Reshaping a minibinder for an archaeal TIGR00270 protein

An aspartate sat in a loop between two strands of the target, a TIGR00270 family protein from the TACK group, with the starting binder gathered around it. That binder was a helical protein of 82 residues. All structures and outcomes here were computed by a prediction model, and none was measured.

Target: MNCEICGKKIEGQGKKILIDGSILHVCTYCAALGDKEVRNSVVKYENRGLKFVPTRKTFEKNEDEMDIVQDFATLIRQAREKMGLSQDALARKINEKVSVIKLIETGRLKPNILLAKKIERALKINLFTRIEEY

Starting binder: SSRRRRHVRRIMRAIFRLAVAIRDKDSSDDEIERLMIEILEMYLQYGFSRSIRRKIKRVLRRARNRVSDFADDALYYVDRAQ

Co-folded model of the target and the binder:
Amino acid sequence: MNCEICGKKIEGQGKKILIDGSILHVCTYCAALGDKEVRNSVVKYENRGLKFVPTRKTFEKNEDEMDIVQDFATLIRQAREKMGLSQDALARKINEKVSVIKLIETGRLKPNILLAKKIERALKINLFTRIEEY
Amino acid sequence: SSRRRRHVRRIMRAIFRLAVAIRDKDSSDDEIERLMIEILEMYLQYGFSRSIRRKIKRVLRRARNRVSDFADDALYYVDRAQ
Repeated sequence: MNCEICGKKIEGQGKKILIDGSILHVCTYCAALGDKEVRNSVVKYENRGLKFVPTRKTFEKNEDEMDIVQDFATLIRQAREKMGLSQDALARKINEKVSVIKLIETGRLKPNILLAKKIERALKINLFTRIEEY
Repeated sequence: SSRRRRHVRRIMRAIFRLAVAIRDKDSSDDEIERLMIEILEMYLQYGFSRSIRRKIKRVLRRARNRVSDFADDALYYVDRAQ
């Protein structure tokens, strides 16, 4: 039988590990990837008395916080099509993978600020709005 | 269920392949980014627990050594795509 993670043939018995509620049969090397909850983790309250030490300089949050518009996927797709660009062409224009463009246009991946700005420049659109009532 | 088990197997295989690619000096940055996208697609599509999210974040943090900006973006999406 073969390791369900790495695909290598298992020599001997292998190991069974629990991950996300599922049991996988793996080689000894991949067994380290498993959750140890197979042995029925005894749910103990965790001692969370650790102090949090903020080490970064104070970062003044903008009081007018901006966020990506809710309909970014539709807006990006429509603007790209209006410019006659394929997803591959847009990806090249902003130096991104086409798969990232596909995820964004299906709404499955919200662009971060840096990527949204690249898209804004490439498509000449606005992707940011104030955080406010809908 | 057998569907959930298949999804766990698929994402664990993708995590493993990414971990190997990060350590492989012959792997390109493009290949590493492609593997990261594959993981993100499955994570968003299938809806995994904190255990899988934690494993994803661990491998993405290791990816910073090769593709730091993309890894930071991916970590951001893992935290916000819930």

The aspartate was target Asp20. The binder's first helix lay across the neighboring Ile19, Ile5 and Tyr29, while its second and fourth helices reached a separate patch around target Leu109. Each candidate was made from the best design so far, the incumbent, and compared with it. Substitutions always refer to the binder.

The first candidate was p.Ile37Val + p.Ser49Asn. Ile37, in the second helix, had no steady contact, while the loop residue Ser49 hydrogen bonded to target Asp20. The way I see it, the pair was a predicted loss for binding. The model could not place the variant reliably, leaving no contacts to explain why.

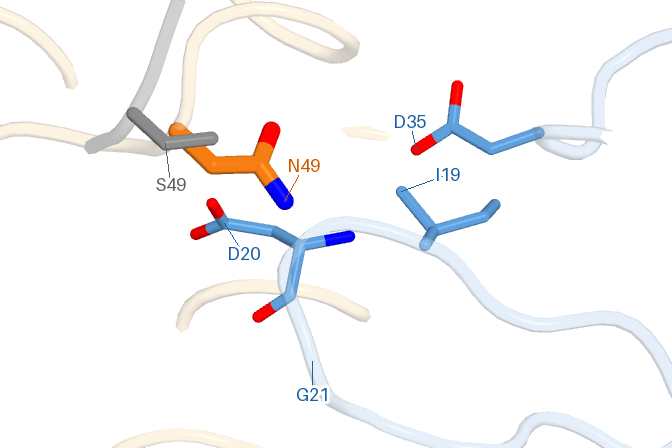
p.Ser49Asn laid onto the earlier pose near target Ile19, Asp20 and Asp35, with the old side chain gray, the new one orange and target residues blue. These views use one predicted model apiece and draw its polar contacts as dashes; a bond that most other predictions lack is treated as absent in the text.

Next came p.Phe48Met + p.Ile52Tyr. Phe48, in the loop, grazed target Asp20, and Ile52, in the third helix, rested against Ile19 and Asp20. These substitutions were predicted to make the binder bind worse. Its position was again uncertain. Tyrosine may have been too bulky, but neither change was tested alone.

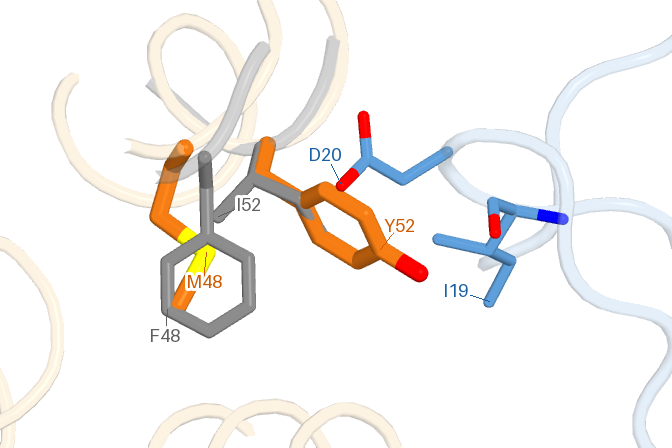
p.Phe48Met + p.Ile52Tyr laid onto the earlier pose beside target Ile19 and Asp20.

p.Ser49Asp + p.Ile52Leu replaced both the serine bonded to target Asp20 and the isoleucine against Ile19. This variant was expected to bind less avidly than the incumbent. No dependable complex emerged, though repulsion between the two aspartates was a plausible contributor.

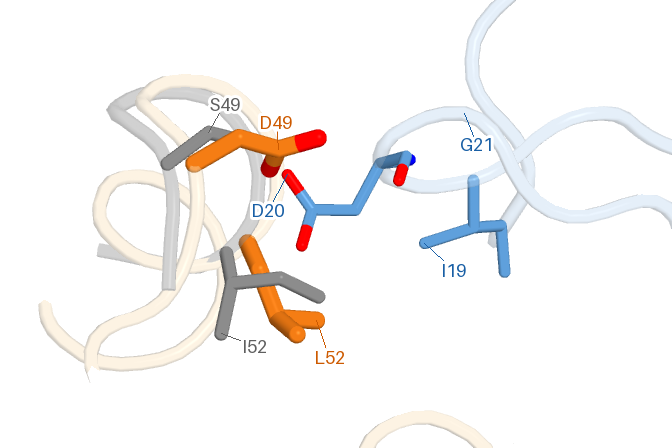
p.Ser49Asp + p.Ile52Leu laid onto the earlier pose near target Ile19, Asp20 and Gly21.

p.Glu41Gln changed a second-helix residue with no lasting target contact. Once it was in the sequence, predicted affinity was higher, and this became the incumbent. Gln41 lay against target Leu109 and Lys110 and hydrogen bonded to the Lys110 backbone. Binder Ile37 and Phe70 also reached target Leu103, and binder Asp73 bonded to Ser99. An amide can donate a hydrogen bond where a carboxylate cannot, which probably helped seat this face.

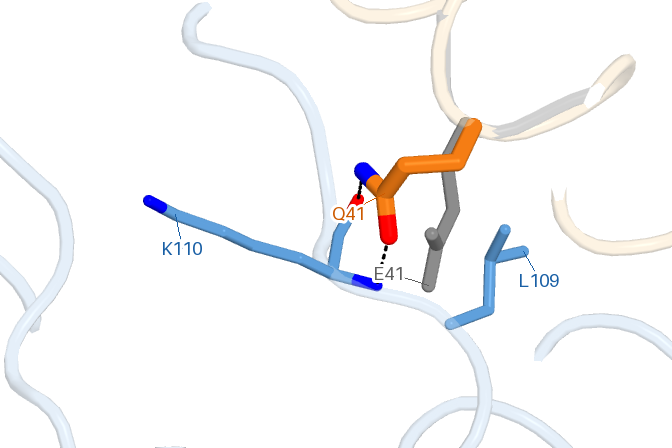
p.Glu41Gln beside target Leu109 and Lys110, with the old binder laid onto the new pose.

In p.Arg13His + p.Lys55His, the first-helix arginine had touched target Glu4 and Ile5, and the third-helix lysine had bonded to the Leu33 backbone and formed a salt bridge with Asp35. The modelled effect was unfavorable. His13 bonded only to the Ile5 backbone, while His55 kept Leu33 but traded the salt bridge for a hydrogen bond. Shorter, mostly neutral side chains may have suited these acidic surroundings less well.

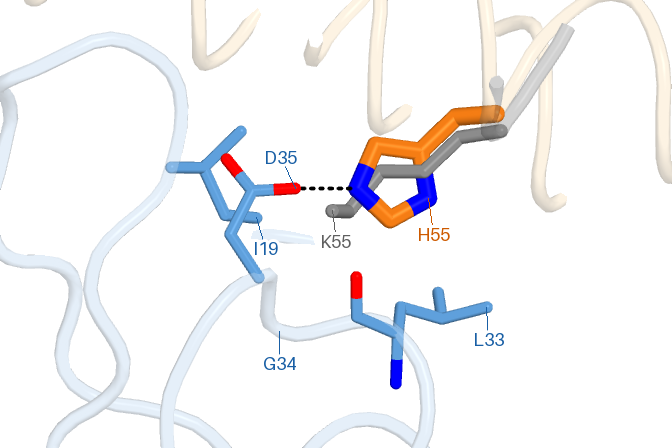
p.Lys55His near target Leu33, Gly34 and Asp35, with the old binder laid onto the new pose.

p.Val8Asn + p.Arg80Asn altered a first-helix valine nestled against target Ile19, Asp20 and Ser22, and an arginine near the binder's end that brushed Asn95. Predicted affinity stood below the incumbent's. The binder found no reliable placement, perhaps because a polar amide fitted poorly against Ile19.

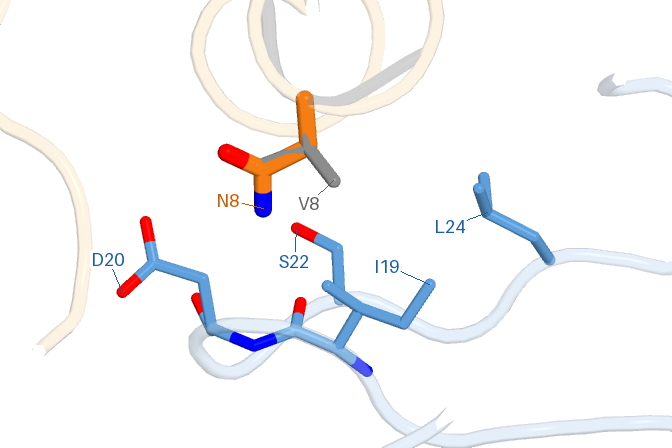
p.Val8Asn laid onto the earlier pose near target Ile19, Asp20, Ser22 and Leu24.

p.Val8Ile + p.Ile37Lys changed the same valine, along with the isoleucine now touching target Leu103 and Arg108. I read the prediction as a loss for binding. Ile8 no longer touched Ser22, Lys37 touched only Arg108, and binder Gln41 lost its backbone bond. Placing lysine beside arginine could have been costly, although the two substitutions were not separated.

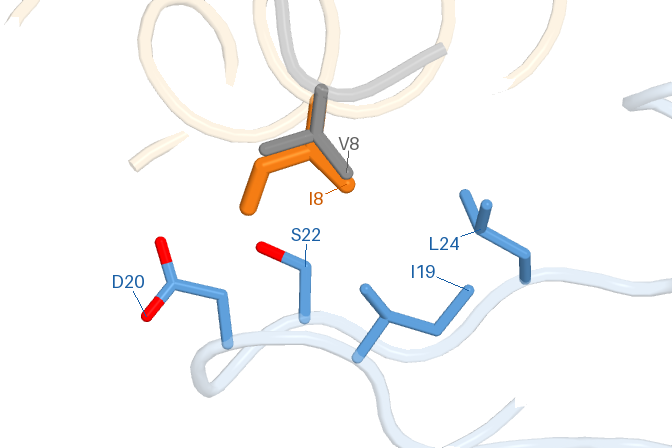
p.Val8Ile among target Ile19, Asp20, Ser22 and Leu24.

p.Ser49Lys replaced the serine whose side chain and backbone both bonded to target Asp20. The model had it binding essentially no differently, and the incumbent stayed. Lys49 kept the backbone bond and leaned against Asp20, suggesting that the hydroxyl was replaceable.

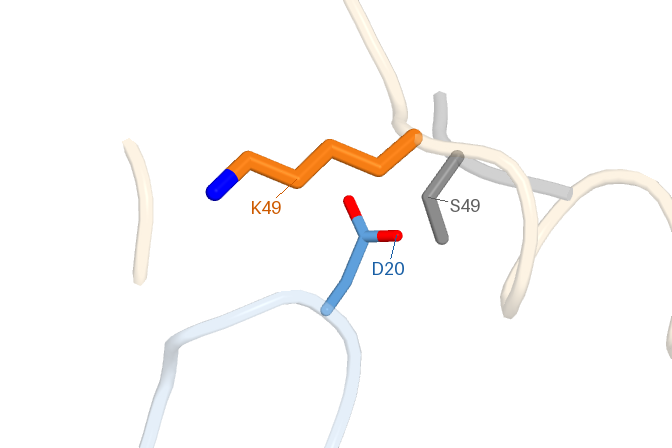
p.Ser49Lys beside target Asp20.

In p.Arg3Lys + p.Leu44His, Arg3 in the first helix had scarcely reached target Glu60, while Leu44 in the second lay against Leu109 and Asn112. The variant was predicted to bind less avidly. Lys3 gained a salt bridge with Glu60, but His44 lost Leu109, and binder Gln41 lost its bond to Lys110. The exposed ion pair perhaps could not repay the disruption of that patch.

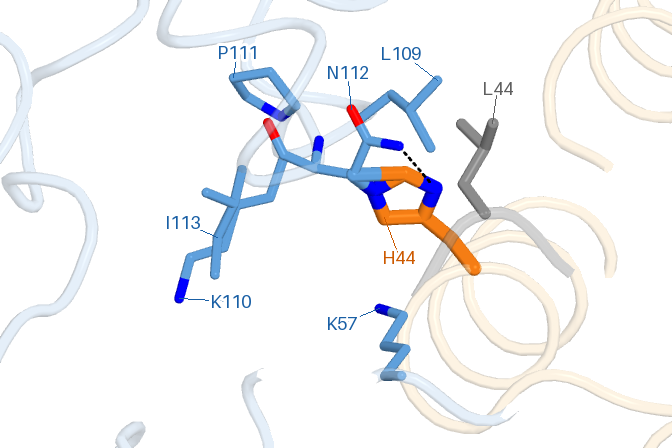
p.Leu44His near target Leu109, Lys110, Pro111 and Asn112.

Then came p.Arg4His + p.Tyr76Trp. Arg4, in the first helix, held target Asp20 through a salt bridge and a backbone hydrogen bond. Tyr76, in the fourth, rested on Lys97. With both substitutions in place, predicted affinity was much higher, and this became the incumbent, retaining Gln41. His4 kept only the backbone bond, while Trp76 spanned Asn95 and Lys97. Binder Gln45 gained a bond to the target's Pro111 backbone, and Tyr77 bonded to Glu96. The broader ring may have settled the fourth helix, but neither substitution could be credited alone.

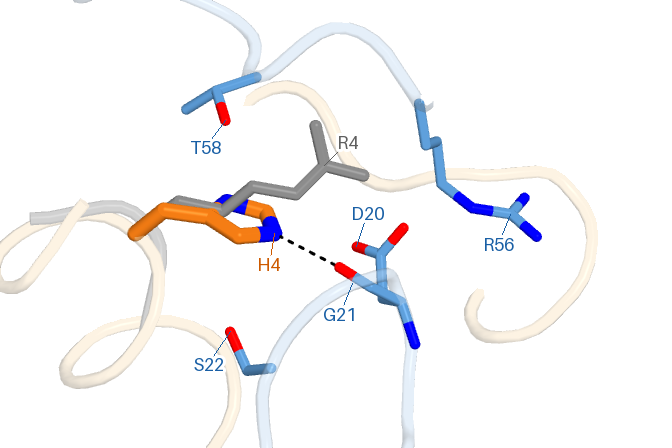
p.Arg4His near target Asp20, Gly21 and Ser22.

p.Leu44Met changed a leucine that now rested on target Asn112 and bonded to it through its own backbone. The computed effect was unfavorable. Met44 touched Leu109 and Pro111 instead, while binder Leu40 lost Leu109 and Tyr77 lost its bonds to Glu96 and Lys97. The longer side chain seemed to unsettle its neighbors.

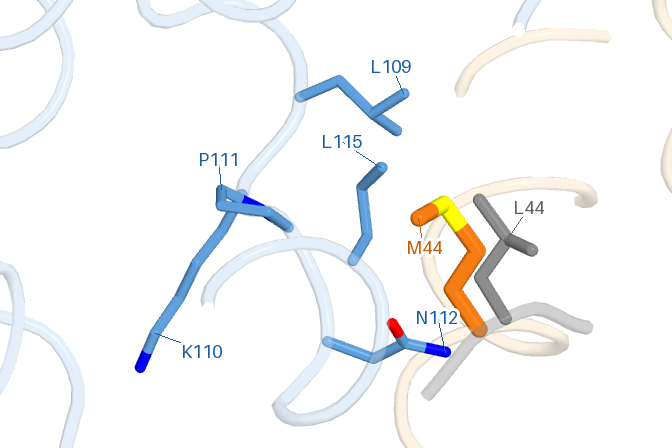
p.Leu44Met near target Leu109, Pro111 and Asn112.

p.Leu44Met + p.Ile52Thr replaced that leucine at Asn112 together with the isoleucine against target Ile19 and Asp20. Predicted affinity stood far below the incumbent's. The binder shifted, with Met44 touching Leu109, Pro111 and Asn112, and Thr52 bonding to Asp20 but leaving Ile19. Since methionine alone cost less, losing the hydrophobic contact at position 52 probably deepened the drop.

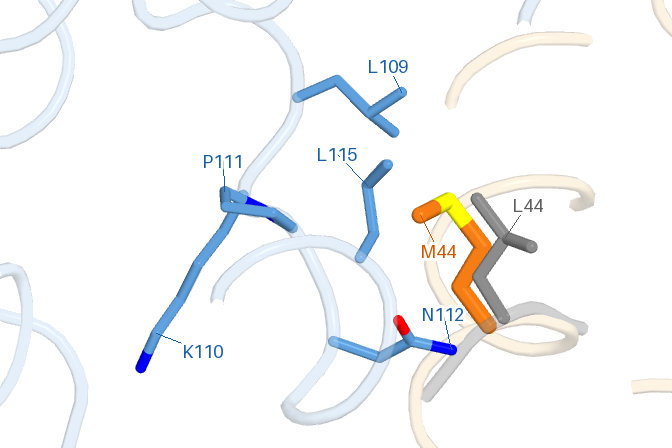
p.Leu44Met, from the double substitution, near target Leu109, Lys110, Pro111 and Asn112.

In p.Phe16Tyr + p.Arg58Ala, the first-helix phenylalanine had covered target Ile5, Cys6, Tyr29 and Cys30, while the third-helix arginine had no stable partner. To my eye, this was a predicted non-event for binding, and the incumbent stayed. Tyr16 kept the same contacts and Ala58 stayed clear, so either aromatic ring appeared to serve.

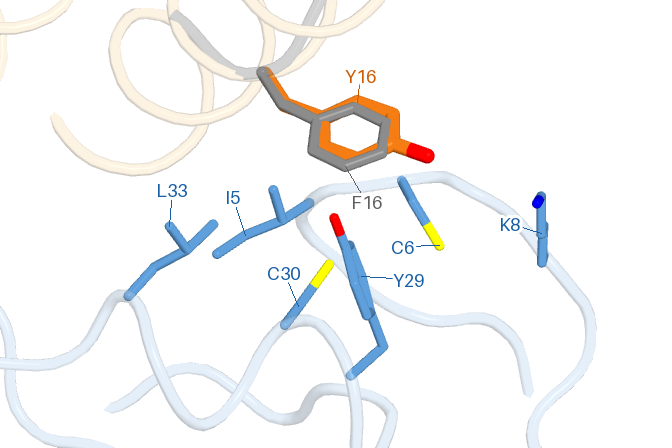
p.Phe16Tyr against target Ile5, Cys6, Tyr29 and Cys30.

p.Ile52Lys changed only the isoleucine resting on target Ile19 and Asp20. It was predicted to make the binder bind worse. Lys52 formed a salt bridge with Asp20 but gave up Ile19, and as the binder moved, His4 and Arg5 lost contacts. Complementary charge was apparently a poor exchange for snug hydrophobic packing.

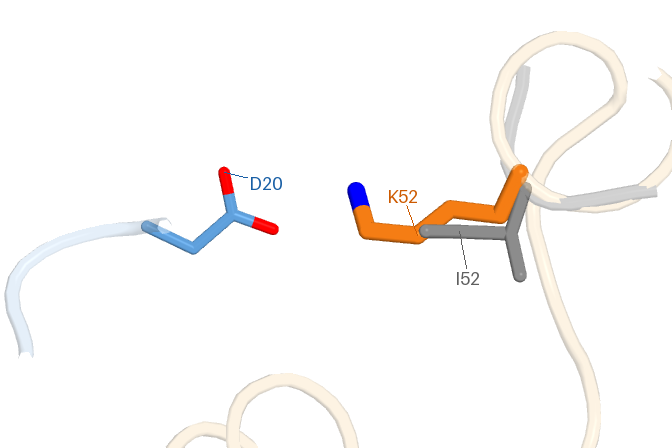
p.Ile52Lys beside target Asp20, with the old binder laid onto the new pose.

p.Leu40Asp replaced a second-helix leucine lying against target Leu109. The variant was expected to bind far less avidly. Asp40 only skimmed Lys110, the binder slid, and Gln41 and Leu44 lost their bonds to the target. A short, charged side chain probably could not cover Leu109 or support the surrounding bonds.

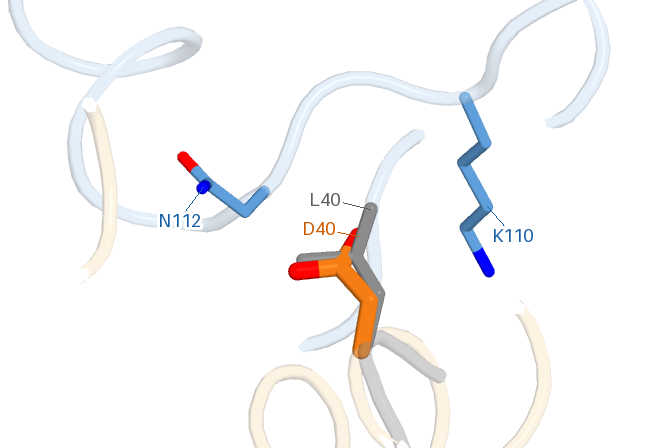
p.Leu40Asp near target Lys110 and Asn112, with the old binder laid onto the new pose.

In p.Ile37Leu + p.Asp73Gln, Ile37 had touched target Leu103, while Asp73, in the fourth helix, had touched Lys97 and bonded to Ser99. With these in the sequence, predicted affinity was much lower. The binder changed position, Leu37 moved to Arg108, Gln73 made no steady contact, and binder Phe70 and Gln45 lost contacts too. Either substitution could have loosened this patch.

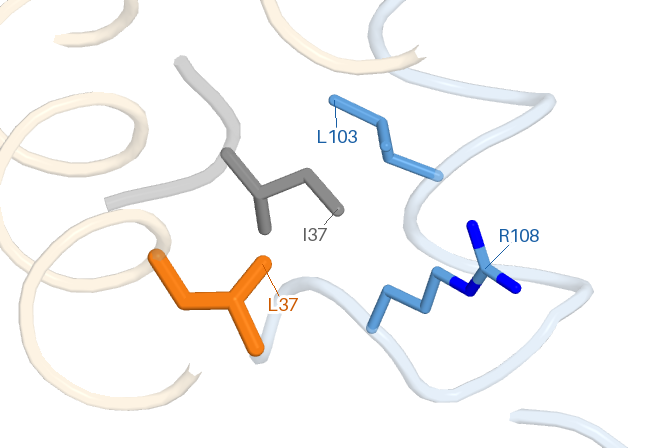
p.Ile37Leu near target Leu103 and Arg108.

The best design overall carried p.Arg4His + p.Glu41Gln + p.Tyr76Trp. Its modelled interface was confident, and it was predicted to bind far better than the start.

Final binder: SSRHRRHVRRIMRAIFRLAVAIRDKDSSDDEIERLMIEILQMYLQYGFSRSIRRKIKRVLRRARNRVSDFADDALWYVDRAQ

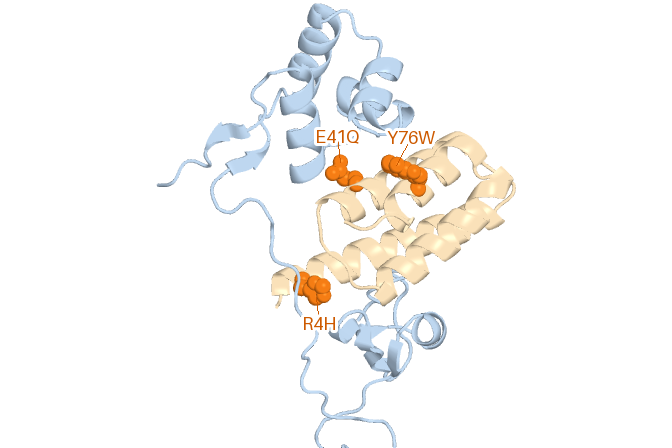
The whole final complex, with the target pale blue, the binder pale orange and the side chains that differ from the start as orange spheres.

The predictions favored a binder that held both patches. Around target Ile19 and Asp20, they favored compact hydrophobic side chains at binder positions 8 and 52, an aromatic ring at 16, and a backbone hydrogen bond from 49. Binder Met12 added packing, while Arg5, Arg9 and Lys55 paired with target Glu4 and Asp35.

At the other patch, they favored leucines at binder positions 40 and 44 and a glutamine at 41 to bond with the target backbone. Binder Ile37, Phe70, Asp73, Trp76 and Tyr77 covered the stretch from target Asn95 to Leu103, though their individual contributions remained untested. Above all, the predictions argued against trading hydrophobic contacts at 40 or 52 for polar or charged ones, even when a new salt bridge formed.